Mutations in a minibinder designed against an ApaG domain-containing protein

The target is an ApaG domain-containing protein from a Flavobacteriaceae bacterium.

Target sequence: MSLNRNNISIRRNAVVLAYIENMNAEANQLIFIKNSIKNDEVFYKNDKPLYGYSYNTTITNESTIALRFISVKWNVFELNKNYEIFSSSLRGQKPLILPLESFSYKSNLAIESEFGAIEAYFLFQDVISKDFIEIKSVLIQLHPEYYMN

Starting binder sequence: SLTPEMRAFILELLADMEEIAERHERRGNVEVAEPEDEDENPESENFNPQAVHEKYKPEPGDSPAVIIRKMARLYALFARRLKKELKELEEADQ

Computed backbone of the complex, before any changes:
Amino acid sequence: MSLNRNNISIRRNAVVLAYIENMNAEANQLIFIKNSIKNDEVFYKNDKPLYGYSYNTTITNESTIALRFISVKWNVFELNKNYEIFSSSLRGQKPLILPLESFSYKSNLAIESEFGAIEAYFLFQDVISKDFIEIKSVLIQLHPEYYMN
Amino acid sequence: SLTPEMRAFILELLADMEEIAERHERRGNVEVAEPEDEDENPESENFNPQAVHEKYKPEPGDSPAVIIRKMARLYALFARRLKKELKELEEADQ
Repeated sequence: MSLNRNNISIRRNAVVLAYIENMNAEANQLIFIKNSIKNDEVFYKNDKPLYGYSYNTTITNESTIALRFISVKWNVFELNKNYEIFSSSLRGQKPLILPLESFSYKSNLAIESEFGAIEAYFLFQDVISKDFIEIKSVLIQLHPEYYMN
Repeated sequence: SLTPEMRAFILELLADMEEIAERHERRGNVEVAEPEDEDENPESENFNPQAVHEKYKPEPGDSPAVIIRKMARLYALFARRLKKELKELEEADQ
């Protein structure tokens, strides 16, 4: 019997062990994240400007494992402060991304400085092994388009 | 014996494997196939998960369509086996 009646454990099940030993290897090198960011409107809160950005995130799963997209943590770097923004994926829906499948979604961000940078840590879970996989995105510069001319 | 927490965990895992198999079957326009050998038969005491993985793992040069069909079979066979194992554990607790 593949499940032990007296001591059931995910790591002792023969089906799960075969999966972990054969399908989970190097999966983090086969998950690709692309962020396309554009400037959005500047708006005001308490007479202070907020510099808006819209971004499209595309997650491409070229691994052989099925993933749930769990959350993203944005590290935001502004002139005088650094801070984190945590977000559960799609309001907690945790979409399933199959092998050879892509998933895209849109988000918004606003910062208090004209110039900044962001990077993100995307958290995924292997649906079968329950192991977590964290992928760091590249750092993205945030700036007014006309200032760079 | 099988605790409520362990049963809930196994049911969640089984539901996930079934969803994965069903989505691969739709992506590949394939139907669930009968096991070809005893070592991949989920109902057999000779079921061998390593043999199933070895037979259906993606190989270099496999087209996307081939990979999808292999994954559909692998997950379907694993889901059927886990379902059988859970049923046996529940029957033993009665």

All structures and outcomes described here are computed predictions and have not been verified by measurement.

Round 1 examines D37L, at a binder loop residue with no lasting target contact. Predicted binding is essentially unaffected, and the starting design remains the running best. The leucine also makes no contact, which probably explains the tolerance.

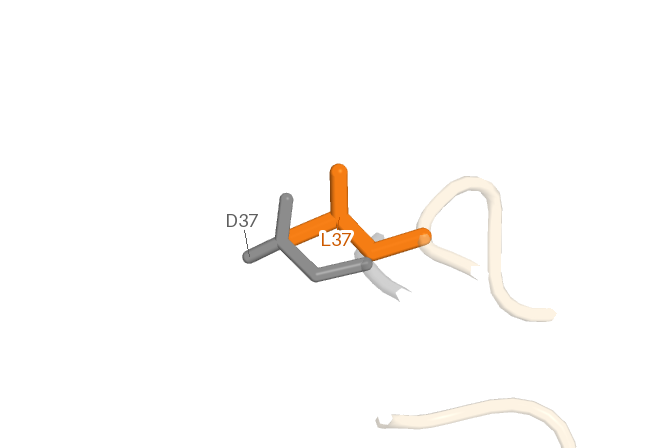
The binder's D37L site, with no target residue near enough to draw; close-ups show old side chains in gray, new ones in orange and target residues in blue. Each close-up shows one of several predicted models, with close polar atoms joined by dashes; only those that persist from model to model count as bonds in the text.

Round 2 introduces E19R in binder helix 1, where the glutamate forms a salt bridge with target R68 and lies against target L96. Judged against the running best, the variant's predicted hold is far looser. It cannot be placed reliably on the target. The likely cause is charge reversal, which turns attraction to R68 into repulsion.

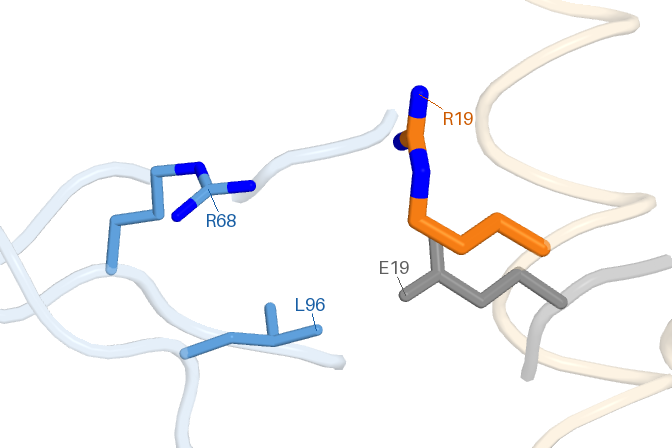
E19R with target R68 and L96.

Round 3 combines P49R and L89A. Binder P49, in helix 2, rests on target A14 and V15, while L89, in helix 3, meets target L3 and R5. With both in place, the binder is predicted to bind much worse, and its position becomes uncertain. Arginine may suit the small nonpolar patch poorly and alanine shortens a hydrophobic contact, but their effects cannot be separated.

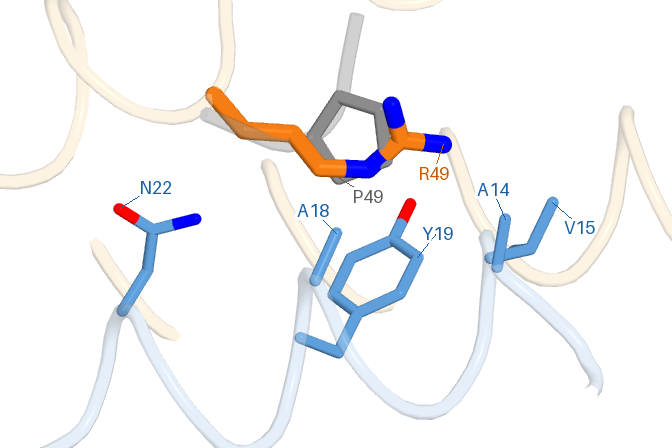
P49R with target A14, V15, A18, Y19 and N22.

Round 4 examines S1H and L2F at the binder's N-terminus, where S1 grazes target R5 and L2 has no regular partner. Predicted binding is about the same, and neither is kept. Neither new ring engages the target, suggesting that this end contributes little.

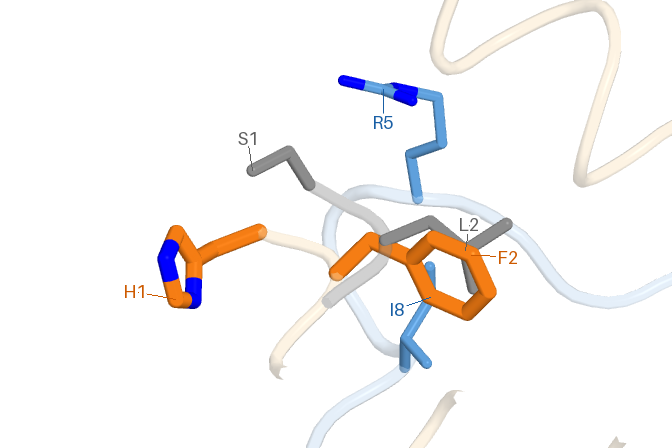
S1H and L2F with target R5 and I8.

Round 5 makes F47M in a binder loop, where the phenylalanine only brushes target V15. The variant's predicted hold is looser than that of the running best, with no dependable binding arrangement. So slight a contact hardly explains the loss, though the ring may help shape the loop.

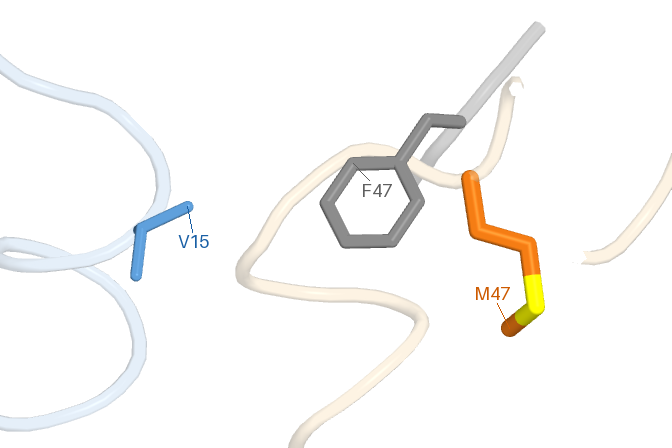
F47M, laid onto the earlier design's pose, with target V15.

Round 6 tests M17K in binder helix 1, where the methionine sits against target I128. With lysine in place, the binder is expected to bind far worse. No clear placement emerges, probably because burying a charge beside isoleucine is costly.

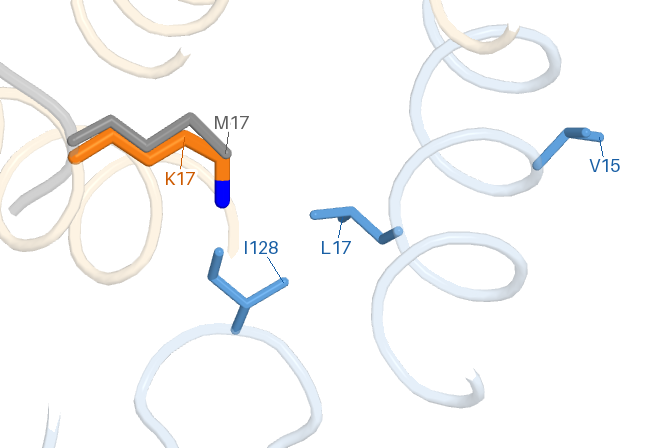
M17K with target V15, L17 and I128.

Round 7 examines I10F and A92Y. Binder I10, in helix 1, contacts target L3, and A92, in helix 3, skims target R5. Predicted binding is little changed, so the running best stands. Binder F10 now meets target I10, and Y92 finds no partner. Trading one hydrophobic contact for another may leave no net gain.

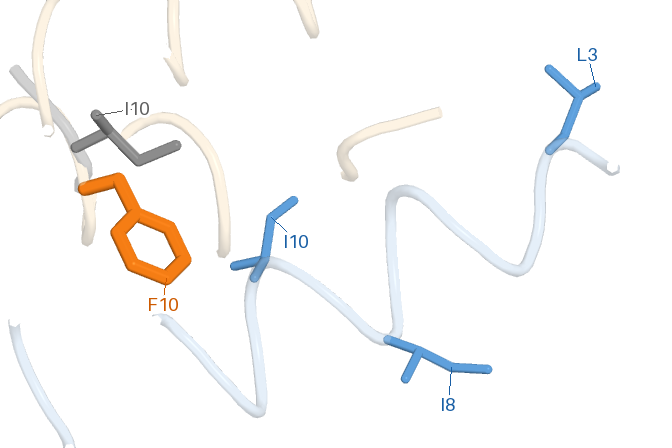
I10F with target L3, I8 and I10.

Round 8 pairs F9R with I67E. Binder F9, in helix 1, lies against target I10 and K130, and I67, in helix 3, against target L100. The variant's modelled hold is looser, and its placement is unreliable. Arginine could repel K130, and glutamate is a poor partner for leucine, so either mutation may be responsible.

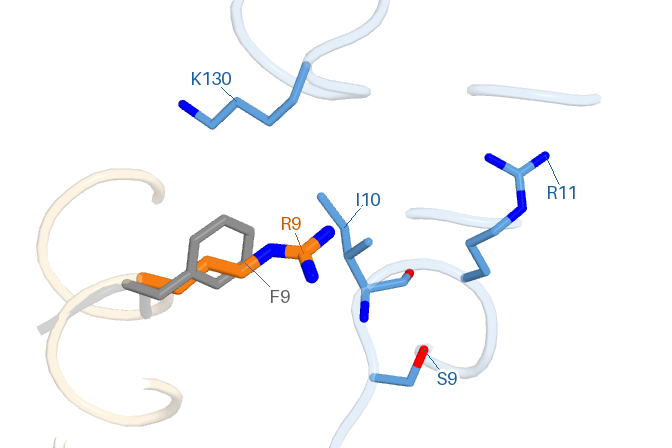
F9R, laid onto the earlier design's pose, with target S9, I10, R11 and K130.

Round 9 combines L13A and Q50N. Binder L13, in helix 1, contacts target I128, while Q50, in helix 2, touches target A18 and hydrogen-bonds to target E21 and N22. With both shortened, the binder is predicted to bind much worse and finds no well-defined position. Alanine may leave a cavity and asparagine may fall short of its partners, but neither is tested alone.

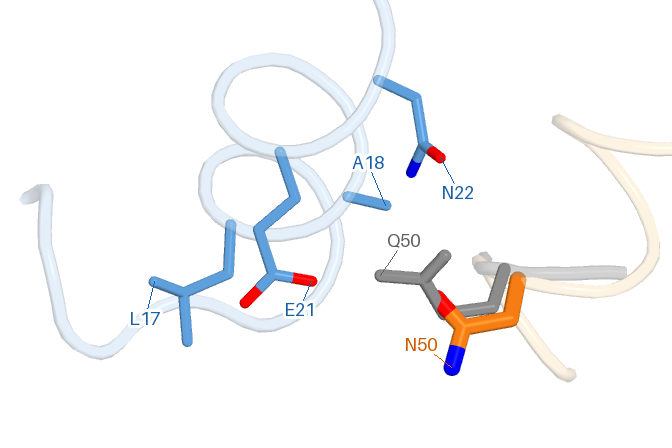
Q50N, laid onto the earlier design's pose, with target L17, A18, E21 and N22.

Round 10 examines F9Q, replacing the binder ring that lies against target I10 and K130. Predicted binding is enhanced, and this variant becomes the running best. The glutamine only grazes target I10, so contacts do not explain the gain. A neutral polar residue may simply suit this edge of the interface.

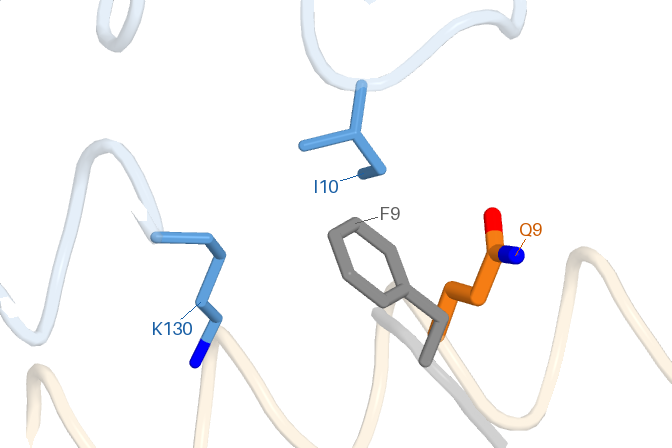
F9Q with target I10 and K130.

Round 11 adds P60L, at a binder loop proline that makes no persistent target contact. Judged against the running best, the predicted hold is firmer, and the mutation is carried forward. The leucine reaches target L30, while binder P64 and M71 gain contacts with target L100 and P99, respectively. Binder I20 and R27 lose some packing, but the new hydrophobic contacts probably outweigh this.

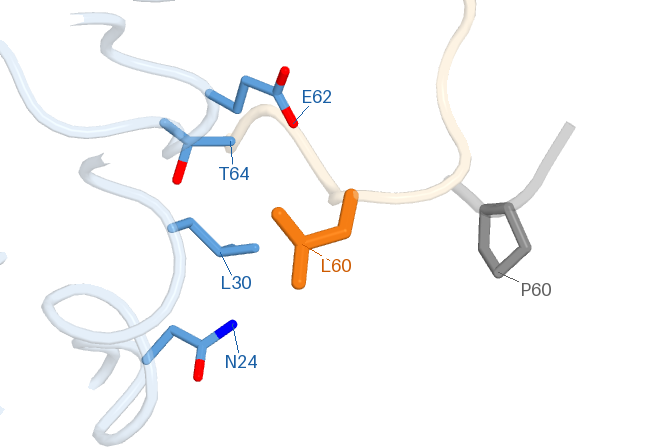
P60L, with the old binder laid onto the new pose, beside target N24, L30, E62 and T64.

Round 12 combines M71F and L82E in binder helix 3. M71 rests on target P99, and L82, which originally met target V15, now lightly touches target N13. With both in place, the binder is expected to bind far worse and cannot be positioned with confidence. Added bulk or a charge near a nonpolar surface could be responsible; this round does not distinguish them.

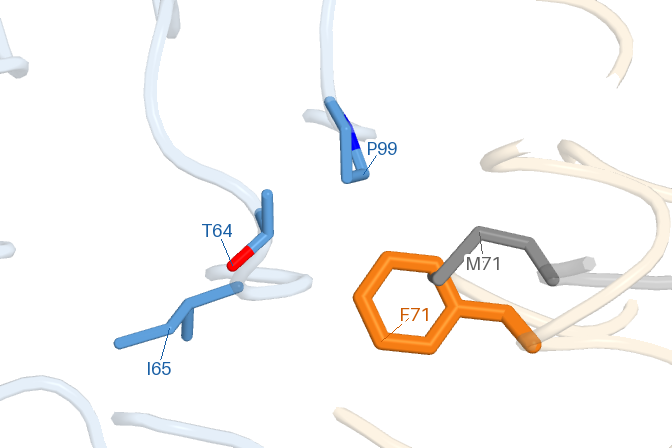
M71F, laid onto the earlier design's pose, with target T64, I65 and P99.

Round 13 examines Q9M and M71D. Binder Q9 brushes target S9 and I10, and M71 contacts target P99. Predicted binding is greatly diminished. M9 has no stable partner, D71 scarcely reaches P99, and binder L60 loses target L30, although binder R27 gains polar contacts. A short, charged residue at a hydrophobic site is a plausible cause, but Q9M may contribute.

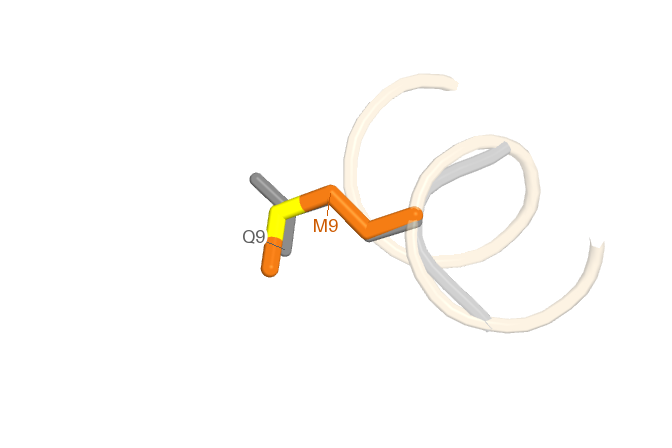
Q9M, with the old binder laid onto the new pose and no target residue near enough to draw.

Round 14 tests M71F alone, replacing the binder methionine beside target P99. The predicted hold is neither firmer nor looser, and M71 is retained. The ring contacts target M23, T64 and P99, but binder L60 and P64 lose their contacts with target L30 and L100, perhaps cancelling the gain. This tolerance points to L82E, alone or in combination, as the problem in round 12.

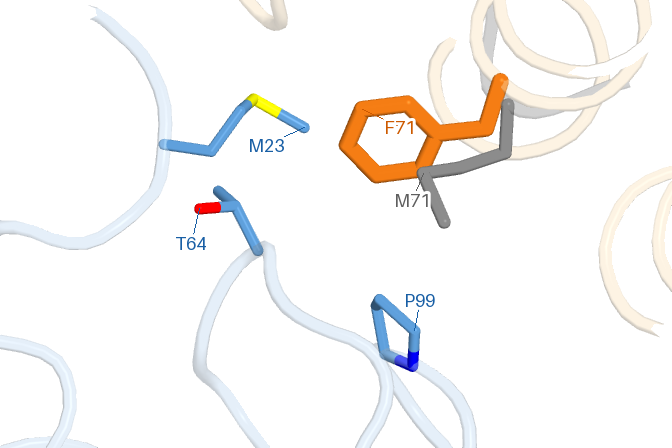
M71F with target M23, T64 and P99.

Round 15 pairs H24F with K57G. Binder H24, in helix 1, contacts target L98, while the loop residue K57 lies against target N22 and hydrogen-bonds to its backbone. With both in place, the binder is predicted to bind better, and both enter the running best. F24 covers target L98 and P99, G57 makes no contact, and binder I20 regains L98 as L60 gains target N24. Phenylalanine plausibly suits this nonpolar loop and glycine may relax the binder's own loop, but the credit cannot be divided.

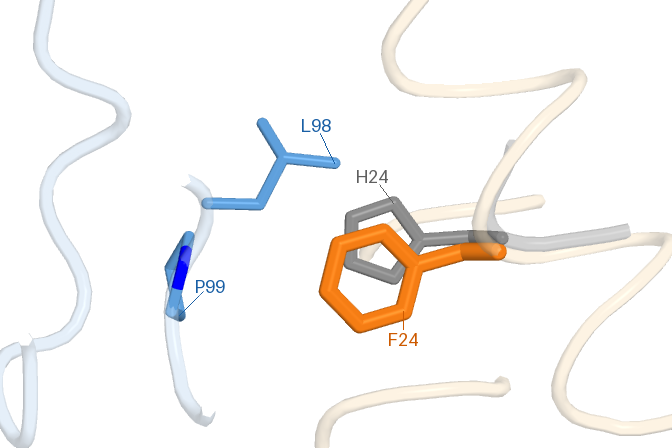
H24F with target L98 and P99.

Round 16 examines F78L in binder helix 3, where the ring rests on target V15. Predicted binding is diminished, and the mutation is dropped. The leucine only grazes target V16 and the binder shifts, bringing its L13 and M17 against target I20. The larger ring probably helps seat the binder on the target helix.

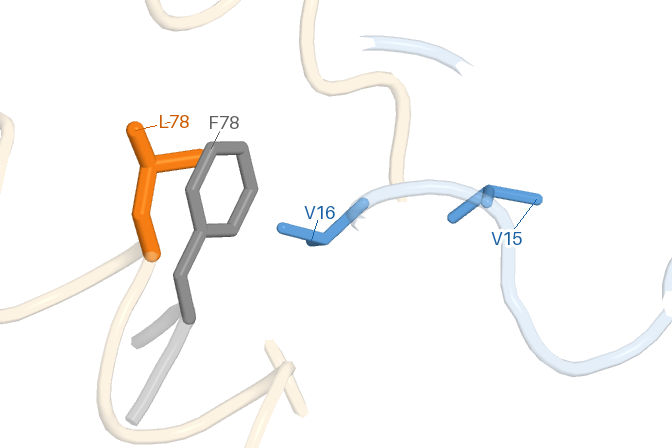
F78L with target V15 and V16.

The best design overall carries F9Q, H24F, K57G and P60L. It is predicted to bind far better than the starting design, with a confidently modelled interface.

Final binder sequence: SLTPEMRAQILELLADMEEIAERFERRGNVEVAEPEDEDENPESENFNPQAVHEKYGPELGDSPAVIIRKMARLYALFARRLKKELKELEEADQ

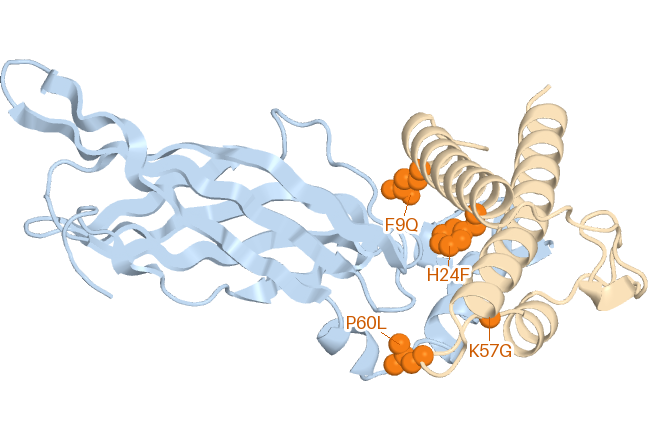
The final complex, with the target in pale blue, the binder in pale orange and side chains that differ from the start as orange spheres.

For this target, the predictions favor a hydrophobic core with well-matched polar partners around it. Binder L13 and M17 cover target I128, and I20 and F24 meet target L98. Binder I67 and I68 lie against target L100, methionine or phenylalanine at binder position 71 meets target P99, and binder L60 extends the interface to target L30. Target V15 is covered by binder P49 and F78, with the aromatic ring preferred to leucine.

Target R68 calls for acidic partners, supplied by binder D16 and E19. Binder R23 pairs with target E101 and, like R27, hydrogen-bonds to the backbone of the neighboring target loop. Binder Q50 and E85 hydrogen-bond to target N22 and N13, respectively, and glutamine is preferred to phenylalanine at binder position 9.

The predictions most clearly disfavor a positive charge at binder position 17 or 19, and they also disfavor replacing F47 with methionine or F78 with leucine. Paired mutations suggest, less certainly, avoiding charges at binder positions 49, 67, 71 and 82, and shorter side chains at 13 and 50. The larger hydrophobic residues tried at the binder's termini and at position 37 bring no predicted benefit.